# Designing a minibinder against a GCN5-related acetyltransferase

The starting design was an 81-residue minibinder with two helices and two strands at the interface. Its target was a GCN5-related N-acetyltransferase from Pseudodesulfovibrio. All structures and binding effects described here were computed, not measured.

Target sequence: MRKHDIRTATRTDIEAISRLYENLLHEWNVPPGDDAARGYLHLLERQLEQGAVFIAERDGTLAGAMSYIDAALTQLVPEGRAHLTSAVVVPAHRRRGIASALLHAIASNCRRLGIRRITTDCARDNTAALGLLMRQGFREYDETSRLNQTPADIFLEIDTEMLTAGGQDGRKDQN

Starting binder sequence: GLSPQGQEDKETVVFLVEIALRRNLRRARAAGKPSATVPYRLWDGGRATAYAVSVTPEVTLEEAVEDLAARVEAFLERLEA

Computed backbone of the complex, before any changes:
Amino acid sequence: MRKHDIRTATRTDIEAISRLYENLLHEWNVPPGDDAARGYLHLLERQLEQGAVFIAERDGTLAGAMSYIDAALTQLVPEGRAHLTSAVVVPAHRRRGIASALLHAIASNCRRLGIRRITTDCARDNTAALGLLMRQGFREYDETSRLNQTPADIFLEIDTEMLTAGGQDGRKDQN
Amino acid sequence: GLSPQGQEDKETVVFLVEIALRRNLRRARAAGKPSATVPYRLWDGGRATAYAVSVTPEVTLEEAVEDLAARVEAFLERLEA
């Protein structure tokens, strides 16, 4: 009860989540009227309708959010897979295991839905996020590009079972 | 053209990759690097193909996003055929 509460977001949460994501877009100099910003909010609405957005709260205050897309939302993600699309933790709440808790909640939901594989991408120089993902058991998978370029981000994947088997036994989230 | 779902799918992928590209471009500029690249994947059934989109001194953000959108649209048209 005194730890962060993790739950599926609903449409009643859209204002708070939108403000959290707008702060992220602001850091990237994406103005509110930009087509990309509007696309971000439209995707959020679709994810909320499908229960694909999870939030962490502490004392009634939003501390973080994480979302995914899957085959229910788009034909570009195959059945049995989900791709993490956004993860934001409020700076004052970082290093308290919120990202891990959100990820484990998403994994439990994915297992219930028959989604056996979760993917994401991460910037190579984002050592904190990459370290968190690797400690959870994510591994880089092979990538191929016709442009033959070394991308700044890497693709990561994990079997959903690894997140549900390892995250609930109290070994704990110390980050 | 694309079905209504295909239009939504195109917008979803293009938006997600564009946001990552803007983030990587900001980071590249802060580090004094001339280019920013974002990988992405498109699945046709059970097989994924990896792609990349870049902003370079020769390719603007707007041009990169237009190329991305055209490629994703072409992919979705084949998937829907």

Binder helix 1 ran from target H42, R46 and the L73–L76 loop, past target L43 and W28, to target D153. The binder's strands lay against target P78 and the Y141–F155 stretch, while helix 2 met target Q75 and L76.

## Helix 1 and the strands

Trial 1 made F15I/E18D in helix 1. Binder F15 had rested on target A36, G39, Y40 and L43, and binder E18 lay near the like-charged target D34. The pair was predicted to weaken binding greatly. The variant could not be placed reliably on the target, so neither mutation could be singled out. The starting design remained the running best.

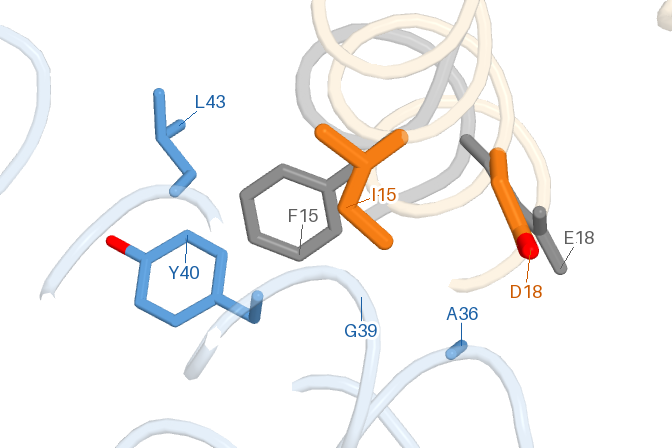
F15I/E18D near target A36, G39, Y40 and L43, with old side chains gray, new ones orange and target residues blue. Only one of the repeated predictions is pictured each time, with dashes for its possible hydrogen bonds; some don't hold up in repeat predictions, and the text doesn't count them.

Trial 2 made R41Q/A52L in the strands. Binder R41 had hydrogen-bonded to target Y141 and lain against F155, while binder A52 just grazed target L147. Predicted binding improved, and both mutations were carried forward. Q41 nestled against target Y141, E143 and F155, and L52 against target L147 and Q149. Broader packing may have helped, though the share of each mutation was unknown.

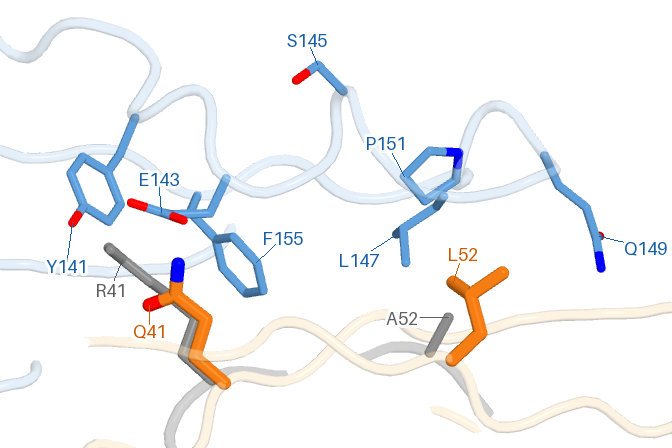
R41Q/A52L beside target Y141, E143, L147, Q149 and F155.

Trial 3 made W43F in strand 1, where the tryptophan had contacted target P78, R81 and Y141. Predicted affinity was lost, and the mutation was dropped. F43 kept target P78 and R81 but no longer reached Y141, suggesting that the larger indole ring filled this site better.

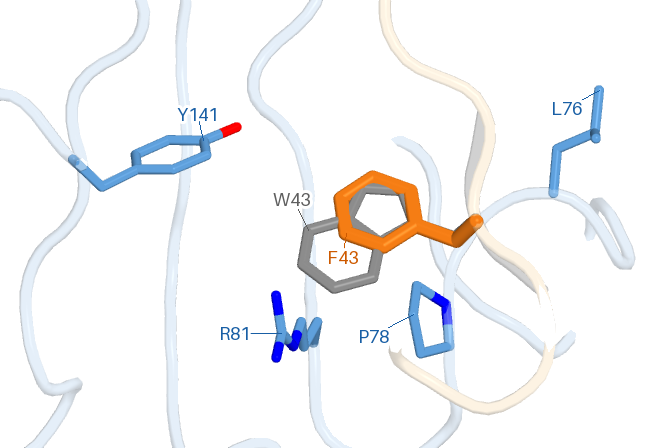
W43F beside target P78, R81 and Y141.

Trial 4 made P39R/W43Y in strand 1. Binder P39 had lain on target P151, D153 and F155, and binder W43 on target P78, R81 and Y141. The modeled complex suggested looser binding than the running best, and both were discarded. R39 formed a salt bridge with target D142, and Y43 hydrogen-bonded to target R81 and Y141, but binder R23 lost its salt bridge to target D153. The new polar contacts apparently did not repay what was disturbed.

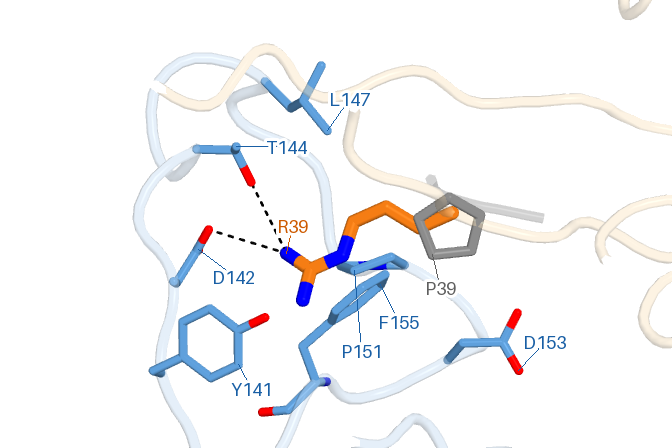
P39R among target D142, T144, L147, P151, D153 and F155.

## Along the face of helix 1

Trial 5 made N24L, replacing an asparagine that had hydrogen-bonded to target D153. The binder was predicted to bind far worse, so N24 stayed. L24 leaned on target A152 instead. Leucine cannot donate a side-chain hydrogen bond, and it probably suited the acidic surroundings poorly.

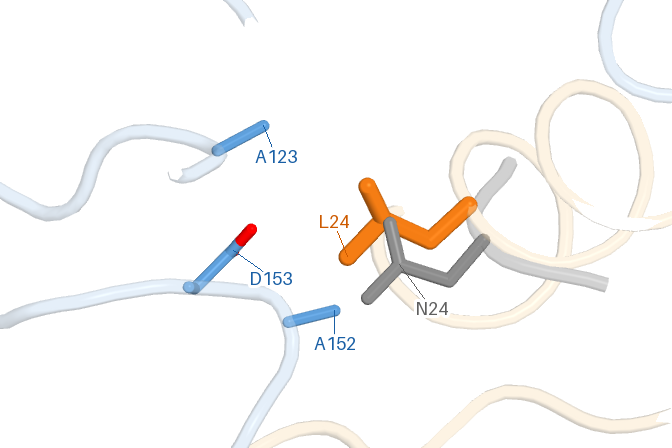
N24L near target A123, A152 and D153.

Trial 6 made F15T. In the running best, the phenylalanine had touched target D35, A36 and G39. The predicted advantage went to the variant, which became the running best. T15 settled against target G39 and Y40, where a small side chain may have let the two helices fit more comfortably. Losing the ring therefore seemed an unlikely explanation for trial 1, leaving isoleucine itself, E18D or their combination.

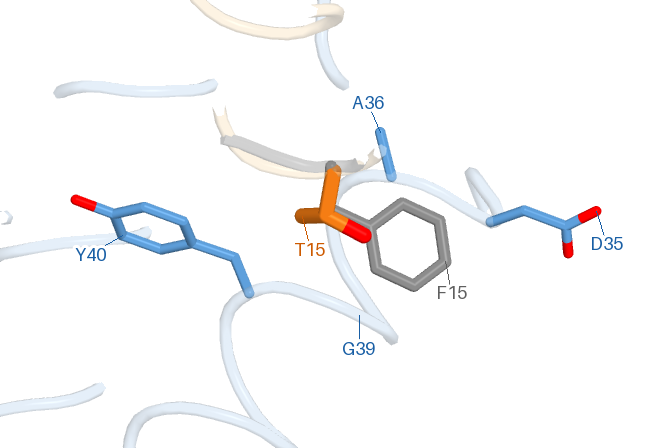
F15T against target D35, A36, G39 and Y40.

Trial 7 made G6S near the start of helix 1, where glycine had only brushed target Q75. The mutation was predicted to weaken binding sharply and was rejected. S6 found no lasting partner, binder Q5 and E8 lost hydrogen bonds to target L73 and H42, and binder residues 3–5 gained contacts with the target loop. Even a small side chain may have upset the seating of this helix end.

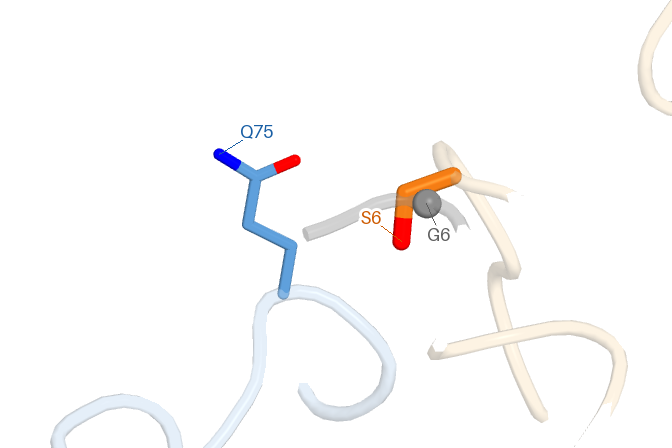
G6S beside target Q75.

Trial 8 made D9W/R26H. Binder D9 had hydrogen-bonded to target T74 and Q75, and binder R26 to the backbone of target E27. Predicted binding remained comparable, and the running best was kept. The pose shifted, leaving W9 skimming target A72–Q75, while H26 hydrogen-bonded to target N29 and binder E11 to target H42. Gains and losses may have canceled.

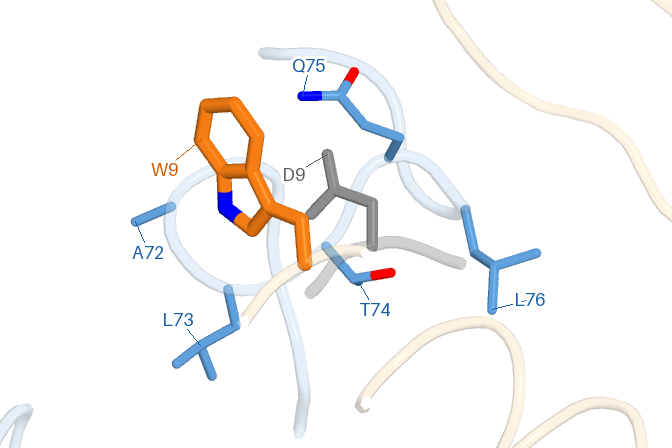
D9W alongside the target loop from A72 to L76.

Trial 9 made N24Y/G45S. Binder N24 had hydrogen-bonded to target D153, and G45, in a binder loop, had lightly touched target P78. Predicted affinity fell, and neither was retained. Y24 kept a hydrogen bond to target D153 and lay against A123 and A152, but binder R23 lost its salt bridge to that aspartate, and S45 made no steady contact. The ring may have crowded the site, although G45S could equally have been responsible.

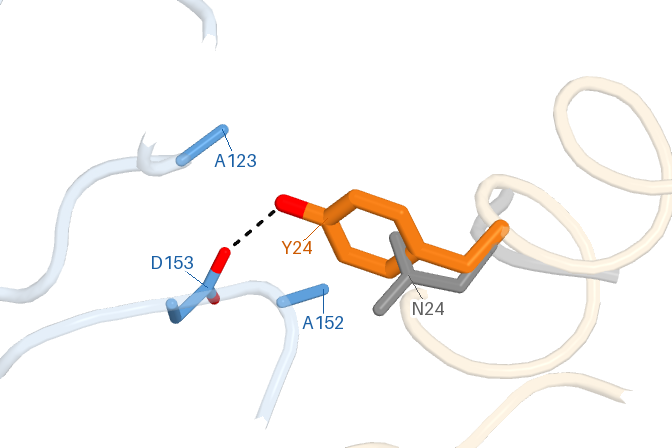
N24Y among target A123, A152 and D153.

Trial 10 made V13I, where the valine had made glancing contact with target L76. The model suggested essentially unchanged binding, so V13 stayed. I13 sat more fully against that leucine, but the extra methylene apparently added little.

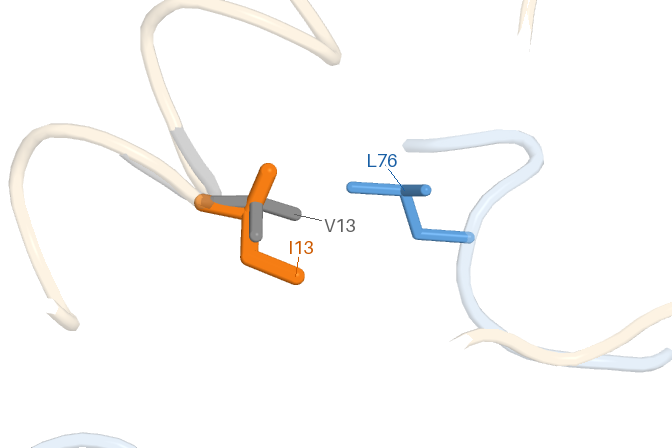
V13I next to target L76.

## The strand surface

Trial 11 made T37S in strand 1, where threonine had only skirted target Q149 and A152. The binder was expected to bind about equally well, and the mutation was not adopted. S37 remained at the fringe of those residues and target D153, so the methyl group seemed dispensable.

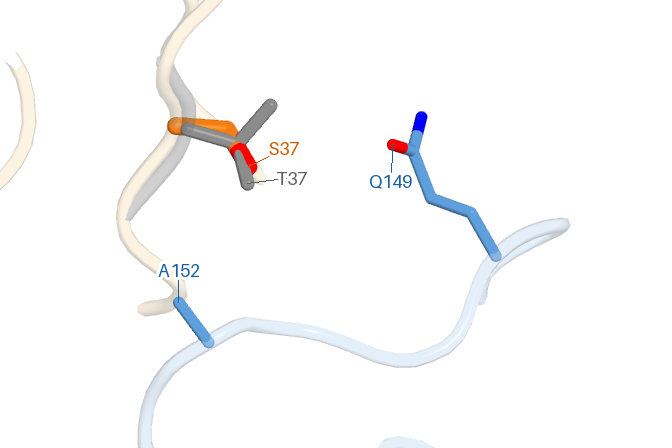
T37S near target Q149 and A152.

Trial 12 made L52A, reverting the strand 2 leucine that had rested on target L147 and Q149. The predicted result was a tie, and L52 stayed. A52 scarcely reached target L147. Because that packing could be removed without apparent cost, R41Q was the likelier source of the gain in trial 2, although F15T had since changed the background.

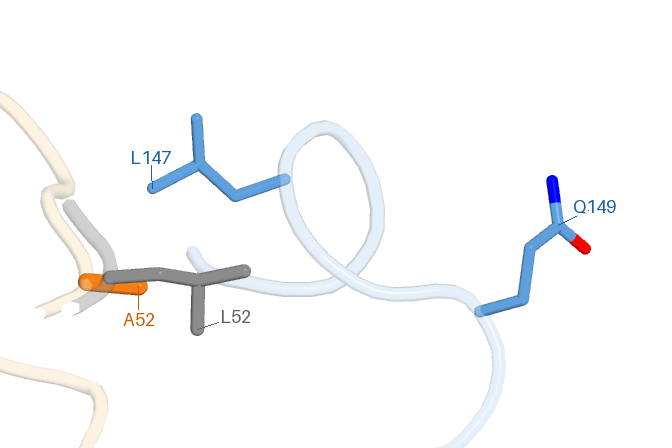
L52A beside target L147 and Q149.

## The helix 1 side of the interface

Trial 13 made E18Y/L42A. Binder E18 had sat near target D34, and binder L42, in strand 1, at the edge of target L76. The pair was predicted to weaken binding and was set aside. Y18 hydrogen-bonded to target D34 and touched A36, but binder R22 lost its salt bridge to that aspartate, and A42 had no stable contact. Either loss could have outweighed the relief of charge repulsion.

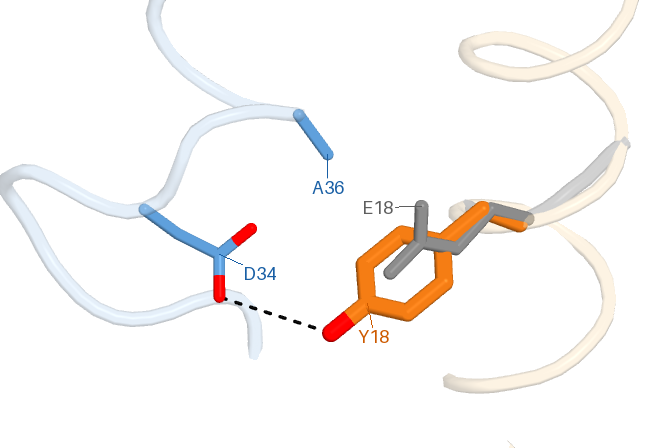
E18Y near target D34 and A36.

Trial 14 made L16K, replacing a leucine that had fitted against target Y40, L43 and T85. Predicted binding deteriorated severely, and L16 was kept. The variant yielded no trustworthy pose. Burying a charge against this largely nonpolar patch was probably costly.

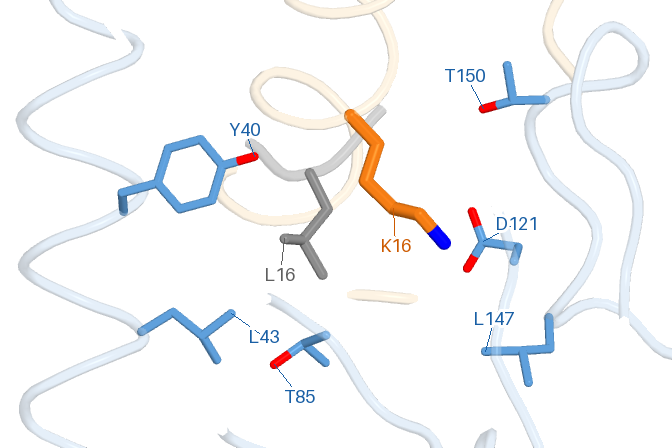
L16K with target Y40, L43, T85 and D121.

Trial 15 made E8D. The glutamate had formed a hydrogen bond with target H42 and a salt bridge with target R46. Predicted affinity was gained, and the mutation was carried forward. The pose shifted, and D8 made a backbone hydrogen bond with target R46. Binder D9 took over the salt bridge while releasing target T74, and binder E11 hydrogen-bonded to target H42. The shorter side chain seemingly allowed its neighbors a better arrangement.

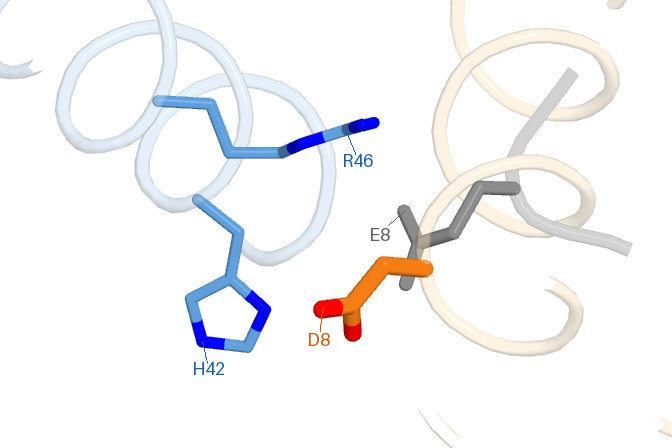
E8D beside target H42 and R46.

## What the target favors

The best design overall carried E8D/F15T/R41Q/A52L. It had a confidently modeled interface and was predicted to bind far better than the start.

Final binder sequence: GLSPQGQDDKETVVTLVEIALRRNLRRARAAGKPSATVPYQLWDGGRATAYLVSVTPEVTLEEAVEDLAARVEAFLERLEA

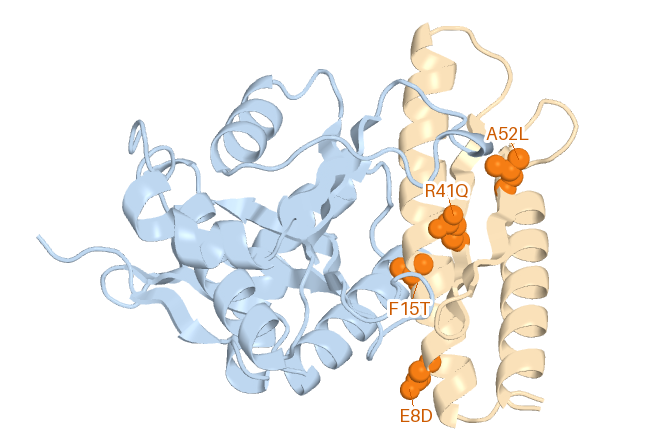
The final complex, with the target pale blue, the binder pale orange and side chains that differ from the start as orange spheres.

The predictions favored a nonpolar center on binder helix 1, with L16 against target L43, I69 and L76, and I19 against target W28 and Y40. Beside these, threonine at binder position 15 outperformed phenylalanine. Complementary charges flanked the center. At one end, binder D8, D9 and E11 faced target R46 and H42. At the other, binder R22, R23 and R27 paired with target D34, D121 and D153.

In strand 1, the predictions favored tryptophan at position 43, by target P78, and probably glutamine at 41, although Q41 was no longer a clear contact in the final pose. Binder positions 13, 37 and 52 tolerated the modest changes tried. The clearest things to avoid were lysine at binder position 16, leucine in place of the small polar N24, serine in place of G6, and the F15I/E18D combination.